Interviewer: The target is a DUF6966 domain-containing protein from Gammaproteobacteria: MESKPDQLLHVIEEAAALMRSVGEDHWAGWLEKDARWIRASDFYGVQHFYSAFGGMGSITDLVIHPLNKHRVAESEISAVNDRLQYLLGRGYELAQEVRREEAGG

The starting nanobody, numbered sequentially, is: QVQLVESGGGLVQAGGSLRLSCAASGITIRYLLMGWYRQAPGKERELVAGISALGGRTYYADSVKGRFTISRDNAKNTVYLQMNSLKPEDTAVYYCAALSSSSREPLYWGQGTQVTVSS

Predicted starting complex, target first:
Amino acid sequence: MESKPDQLLHVIEEAAALMRSVGEDHWAGWLEKDARWIRASDFYGVQHFYSAFGGMGSITDLVIHPLNKHRVAESEISAVNDRLQYLLGRGYELAQEVRREEAGG
Amino acid sequence: QVQLVESGGGLVQAGGSLRLSCAASGITIRYLLMGWYRQAPGKERELVAGISALGGRTYYADSVKGRFTISRDNAKNTVYLQMNSLKPEDTAVYYCAALSSSSREPLYWGQGTQVTVSS
């Protein structure tokens, strides 16, 4: 069974790739930094990823849409946003688990 | 042609209330973050309140928490700012802004509405 940090890394990489494919460069760049840190076994990557969630304007508020300058066809908007929210939700859960284990929980 | 038009400003005594409205045309606001900014003479424009595109999450500057309430009505393509317990320090030009949910940078600005709070 793959470790929780490795599972988190794969989810982050997949989310970043999806974001890049539709022109979401701000958050993709955020996630790519996290992936680099986690790949190098730097726990800061998990903390930095986790910090992107919550609050107005955070990654949880991201909507992939042409009005937000994204390159996405109207017919694909729902599917892309559903997939992205699934990946971010999974990543959030994994990050919570990794953070809990690091704190000795 | 995109326009954001503020209304509801004016002169009010300290302790009073005002409700600002921001009507958008030429775009739908449902996919955008919306915010109210203010600028007092000689000061930088500051974000006072914000509301998410979906999910209804809000932000308030510390100086207005508990007194101001932001809301949106996507069917009317309008954002509101309810301002209660107004203080002279709230005196400013208030601007509505539409922001990208990606970069959080303003995409469009209104022309502003003056709010003056006298004691």
């Amino acid at each position: 069974m793959e470790s929780k940090p490795d599972q988190l890394l794969h989810v982050i990489e997949e989310a970043a790739a999806l974001m890049r494919s539709v022109g979401e460069d701000h958050w993709a760049g955020w996630l790519e930094k996290d992936a680099r840190w986690i790949r190098a076994s730097d726990f800061y990557g998990v903390q930095h990823f986790y910090s992107a969630f919550g609050g107005m304007g955070s990654i949880t508020d991201l909507v992939i849409h042409p009005l937000n300058k994204h390159r996405v066809a109207e017919s694909e908007i729902s599917a892309v946003n559903d997939r992205l929210q699934y990946l971010l939700g999974r990543g959030y859960e994994l990050a919570q688990e990794v953070r809990r284990e690091e704190a000795g929980g | 042609q995109v326009q954001l038009v503020e209304s509801g400003g004016g002169l009010v005594q300290a302790g009073g209330s005002l409700r600002l409205s921001c009507a958008a045309s030429g775009i739908t606001i449902r996919y955008l973050l919306m915010g109210w900014y203010r600028q007092a003479p000689g000061k930088e424009r500051e974000l006072v309140a914000g509301i998410s595109a979906l999910g209804g999450r809000t932000y308030y500057a510390d100086s207005v928490k508990g007194r101001f309430t932001i809301s949106r009505d996507n069917a009317k393509n309008t954002v509101y700012l309810q301002m209660n317990s107004l203080k002279p320090e709230d005196t400013a030009v208030y601007y509505c802004a539409a922001l990208s949910s990606s970069s959080r940078e303003p995409l469009y600005w209104g022309q502003g509405t003056q709010v003056t709070v006298s004691s």

Designer: Every structure and outcome here is a computed prediction, with nothing measured experimentally.

Interviewer: What does serine 52 to asparagine do, in the nanobody's CDR2?

Designer: It ranks about the same, so the starting design remains our template. Serine rests against the target's Asp61, and asparagine adds a hydrogen bond to it, without evident benefit.

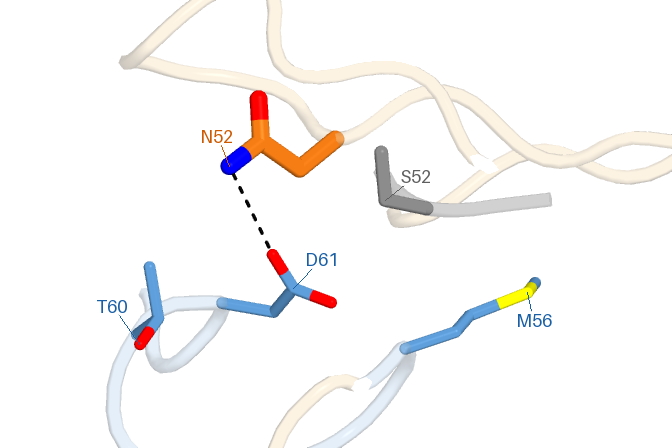
Serine 52 to asparagine near Met56, Thr60 and Asp61, with the old side chain gray, the new one orange and target residues blue. Dashes in these pictures mark polar contacts in a single prediction; some don't hold up in repeat predictions, and the text doesn't count them.

Interviewer: What about isoleucine 51 to leucine with alanine 53 to proline?

Designer: Predicted affinity is essentially unchanged, and neither is kept. Position 51 hardly reaches the target either way. Proline meets the target's Asp61 and Val63, but a backbone hydrogen bond between binder Ser101 and target Asn68 disappears, perhaps offsetting that.

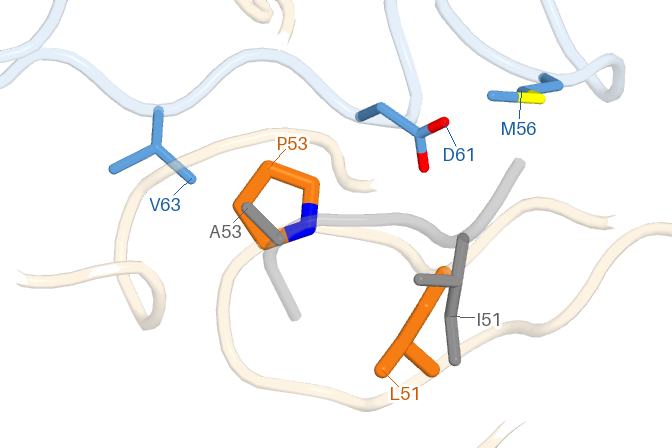
Isoleucine 51 to leucine and alanine 53 to proline, near target Met56, Asp61 and Val63.

Interviewer: And glycine 55 to tyrosine in CDR2, with serine 100 to leucine in CDR3?

Designer: This mutant ranks better and becomes the template. The small originals made little contact, whereas tyrosine reaches the target's Gln85 and leucine lies against its Lys69. Added buried surface may help, though neither mutation can be credited separately.

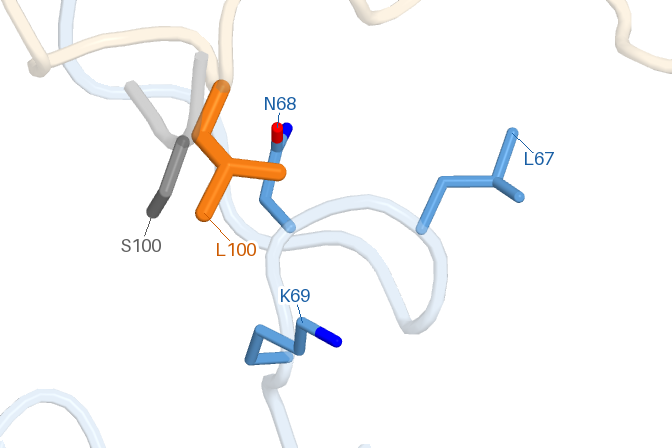
Serine 100 to leucine, beside target Leu67, Asn68 and Lys69.

Interviewer: How does leucine 54 to arginine fare?

Designer: Predicted affinity rises, and we carry it forward. Leucine touched the target's Val63; the longer arginine also reaches Asp61 and Gln85, though binder Tyr55 loses Gln85. Binder Ser52 now hydrogen-bonds to Asp61. Positive charge may suit this acidic neighborhood, although no salt bridge appears.

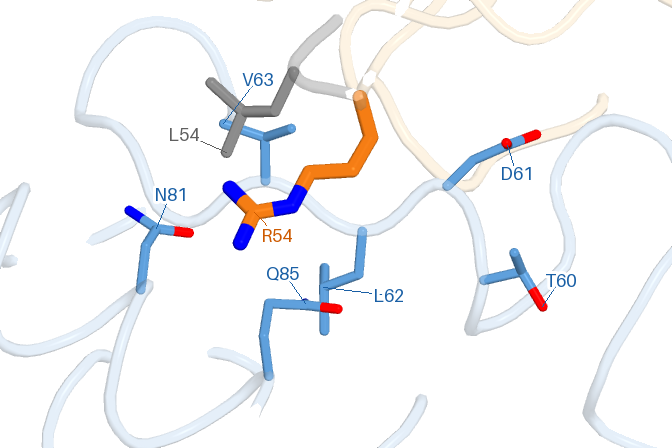
Leucine 54 to arginine, with target Asp61, Val63 and Gln85.

Interviewer: What happens with tyrosine 59 to valine, also in CDR2?

Designer: Predicted affinity falls sharply. Tyrosine covers the target's Gly55, Met56 and Asp61 and hydrogen-bonds to that aspartate. Valine retains only Met56, presumably because it lacks both the reach and the hydroxyl.

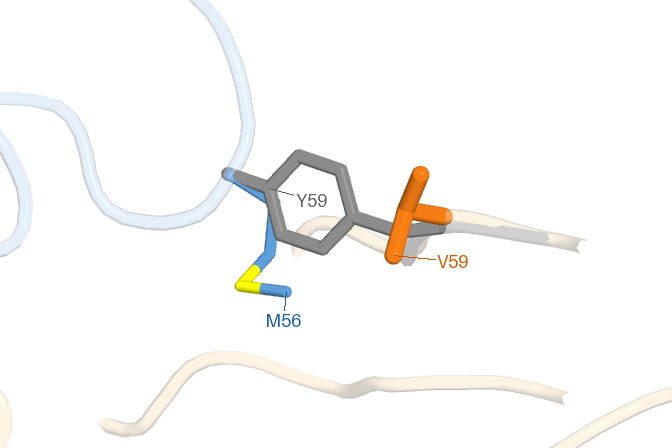
Tyrosine 59 to valine near target Met56, with the old binder laid onto the new pose.

Interviewer: And leucine 99 to arginine, in CDR3?

Designer: It ranks far worse. Leucine nestles against the target's Met56, while arginine only grazes Met56 and Gly57. A charged group is probably a poor partner for that greasy methionine.

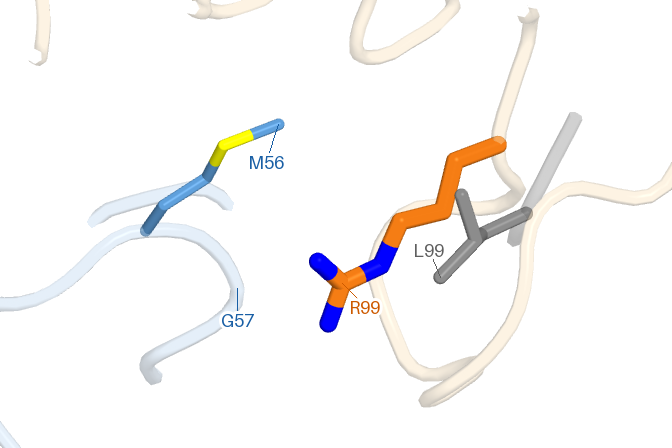
Leucine 99 to arginine, beside target Met56 and Gly57.

Interviewer: What about serine 52 to leucine?

Designer: That is expected to hurt considerably. Leucine touches the target's Asp61 and Val63 but cannot supply serine's hydrogen bond, and binder Arg54 loses Asp61 and Gln85. The aspartate seems to favor a polar partner here.

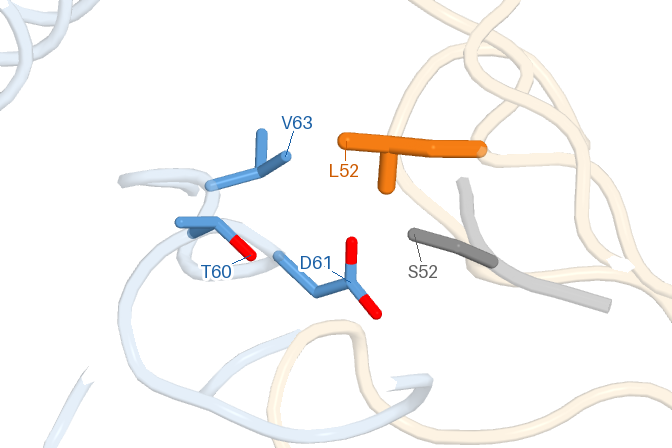
Serine 52 to leucine, near target Thr60, Asp61 and Val63.

Interviewer: How about leucine 33 to serine, in CDR1?

Designer: The mutant underperforms badly in silico. Leucine sits against the target's Met56, which serine scarcely reaches, and binder Ser52 loses its hydrogen bond to Asp61. Shrinking the side chain likely leaves a gap.

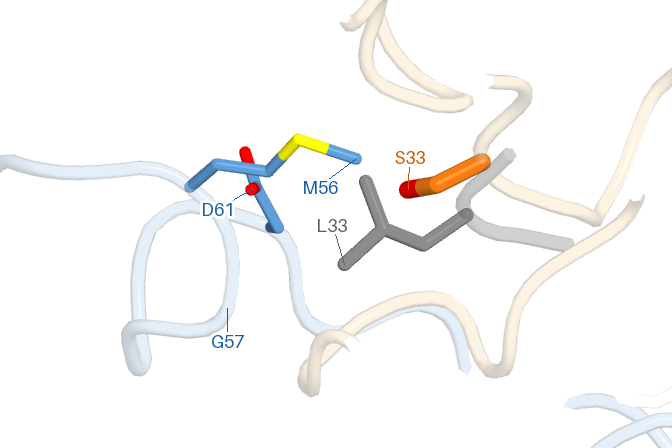
Leucine 33 to serine, with target Met56, Gly57 and Asp61.

Interviewer: And serine 101 to leucine, in CDR3?

Designer: It ranks much worse. Serine hydrogen-bonds to the target's Asn68 and the backbone of Val63. Leucine is bulkier and has no hydroxyl, which may matter, but the mutant's modelled placement is too uncertain to read contacts from.

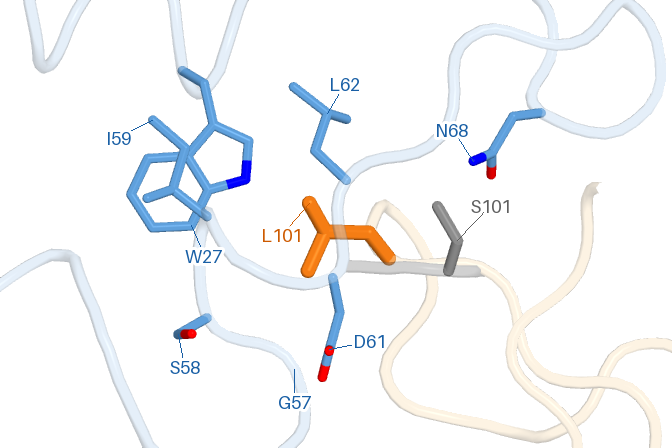
Serine 101 to leucine, near target Trp27, Leu62 and Asn68.

Interviewer: What does serine 52 to asparagine do on the current template?

Designer: Predicted affinity increases, and this becomes the template. Serine already hydrogen-bonds to the target's Asp61, but asparagine engages both its side chain and its backbone. The same mutation was neutral earlier, so the intervening changes may position it differently.

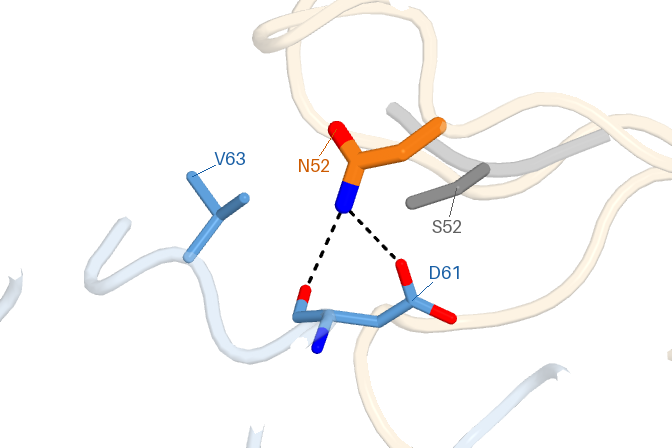
Serine 52 to asparagine, beside target Asp61 and Val63.

Interviewer: What about tyrosine 31 to arginine, in CDR1?

Designer: Predicted affinity decreases steeply. Tyrosine lies against the target's Val63 and His65. Arginine keeps His65 and the backbone hydrogen bond to Asn68, but trades Val63 for Leu67, while binder Ile27 loses Leu67 and Leu100 loses Lys69. The ring apparently fits this patch better.

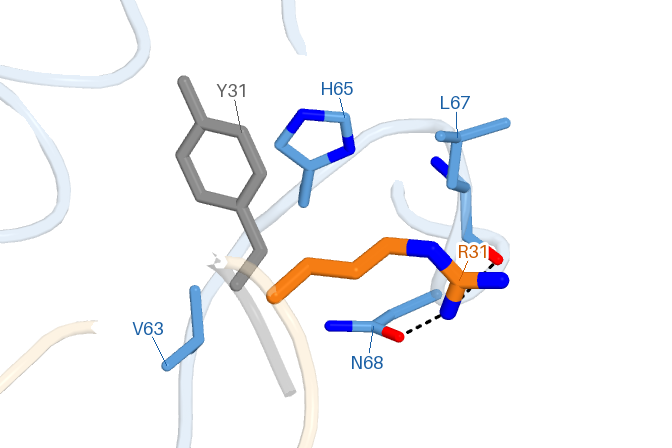
Tyrosine 31 to arginine, with target Val63, His65, Leu67 and Asn68.

Interviewer: And asparagine 52 to glutamine?

Designer: It ranks worse. Glutamine still touches the target's Asp61, but asparagine's hydrogen bonds are gone. The extra methylene probably pushes the amide out of alignment.

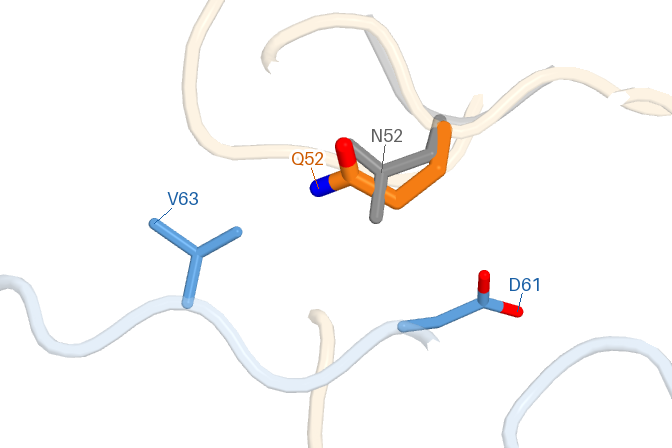
Asparagine 52 to glutamine, near target Asp61 and Val63.

Interviewer: How does leucine 33 to glutamine fare with tyrosine 59 to threonine?

Designer: The pair is expected to hurt greatly. Glutamine preserves leucine's contacts with the target's Met56 and Asp61, while threonine loses tyrosine's hydrogen bond and merely brushes Met56. That resembles the valine result at position 59, though glutamine may contribute too.

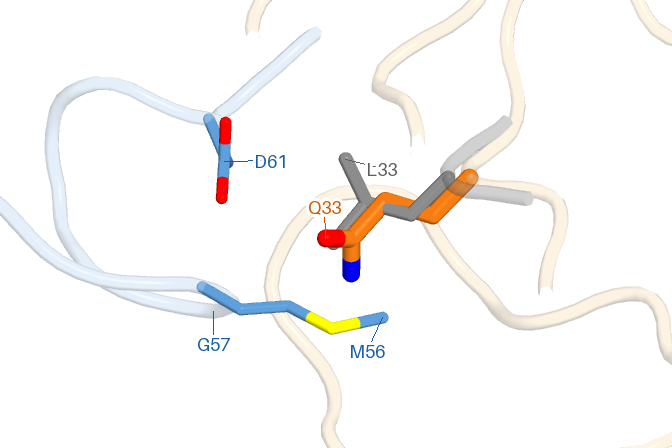
Leucine 33 to glutamine, beside target Met56, Gly57 and Asp61.

Interviewer: What happens with tyrosine 31 to glycine?

Designer: It underperforms in silico. The backbone hydrogen bond to the target's Asn68 survives, needing no side chain, but the ring's contacts with Val63 and His65 vanish, which plausibly explains the loss.

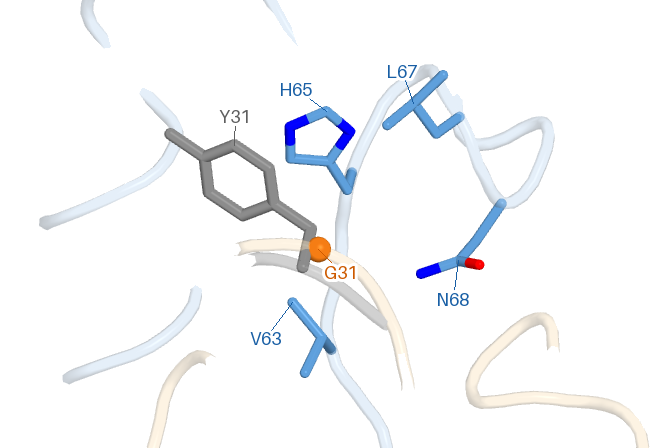
Tyrosine 31 to glycine, near target Val63, His65 and Asn68.

Interviewer: And isoleucine 27 to valine, in CDR1, with serine 101 to lysine?

Designer: Predicted affinity falls a long way. The shorter valine nearly loses isoleucine's contact with the target's Leu67, and lysine forfeits serine's hydrogen bonds to Val63 and Asn68. Given the leucine result, position 101 is the likelier cause, but this mutant cannot separate them.

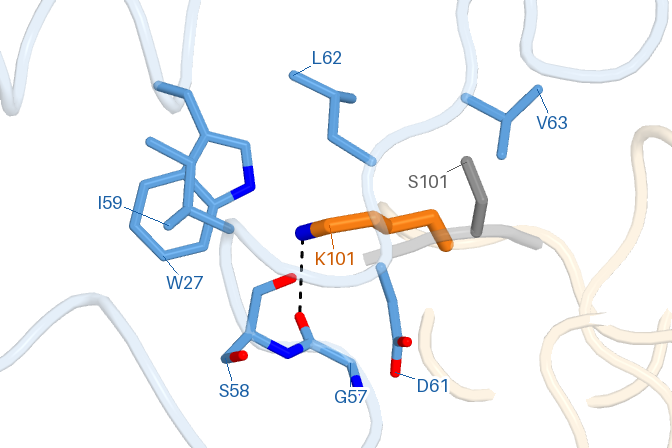
Serine 101 to lysine, with target Trp27, Leu62 and Val63.

Interviewer: What about leucine 33 to isoleucine with tyrosine 59 to asparagine?

Designer: That ranks far worse. Isoleucine still meets the target's Met56 and Asp61. Asparagine keeps Gly55 and Met56 but loses tyrosine's contact and hydrogen bond with Asp61. Either mutation could matter, though every replacement of Tyr59 has lost that bond.

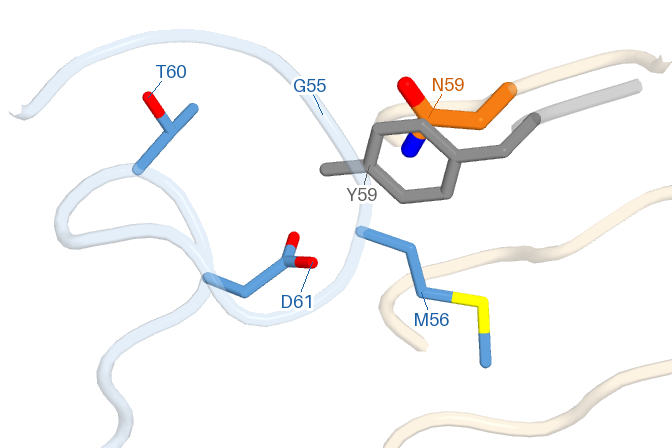
Tyrosine 59 to asparagine, near target Gly55, Met56 and Asp61.

Interviewer: And tyrosine 31 to serine?

Designer: Predicted affinity decreases. Serine keeps the target's His65 and the backbone bond to Asn68 but misses Val63. Arginine and glycine miss it too, suggesting that covering this valine matters. Why arginine costs more than the small residues is unclear from the contacts.

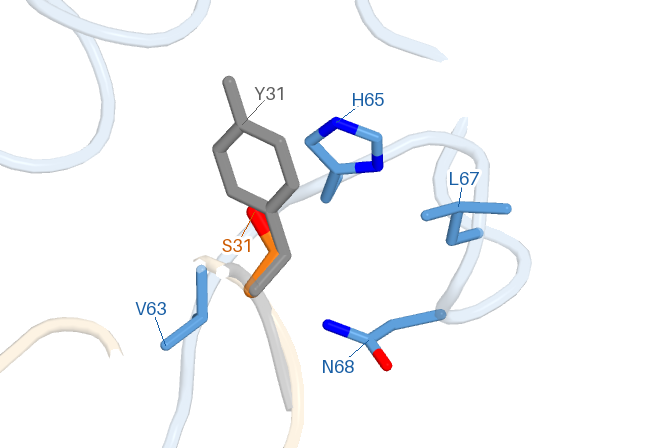
Tyrosine 31 to serine, beside target Val63, His65 and Asn68.

Interviewer: Which design comes out best overall?

Designer: The template carrying Asn52, Arg54, Tyr55 and Leu100, which ranks far better than the start and has a confidently predicted interface: QVQLVESGGGLVQAGGSLRLSCAASGITIRYLLMGWYRQAPGKERELVAGINARYGRTYYADSVKGRFTISRDNAKNTVYLQMNSLKPEDTAVYYCAALLSSSREPLYWGQGTQVTVSS

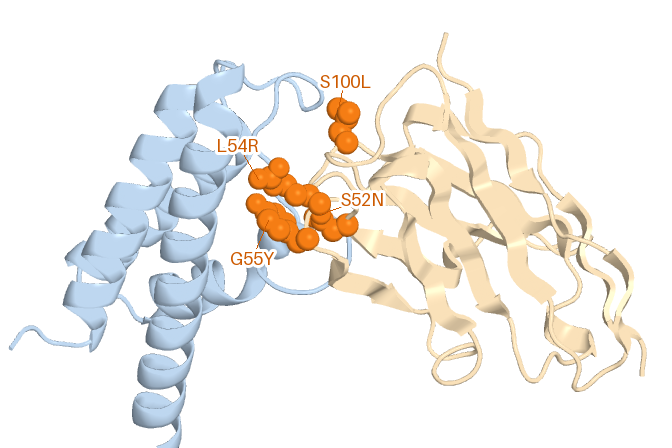
The final complex, with the target pale blue, the binder pale orange and side chains that differ from the start as orange spheres.

Interviewer: So what does this target want from a binder?

Designer: The predictions favor nonpolar cover for the target's Met56, supplied by binder Leu33, Leu99 and Tyr59. Target Asp61 favors well-placed hydrogen bond donors, namely the binder's Tyr59 and, in this setting, Asn52. Binder Tyr31 provides a ring against target Val63 and His65, while the small, polar Ser101 bonds to target Asn68 and the Val63 backbone. Larger side chains appear welcome at binder position 54, as arginine, and at 55 and 100, where tyrosine and leucine are supported only as a pair.

The predictions argue against replacing Tyr31 or Tyr59, shrinking Leu33, putting arginine at 99, adding bulk at 101, or giving position 52 a side chain that cannot hydrogen-bond to the target's Asp61.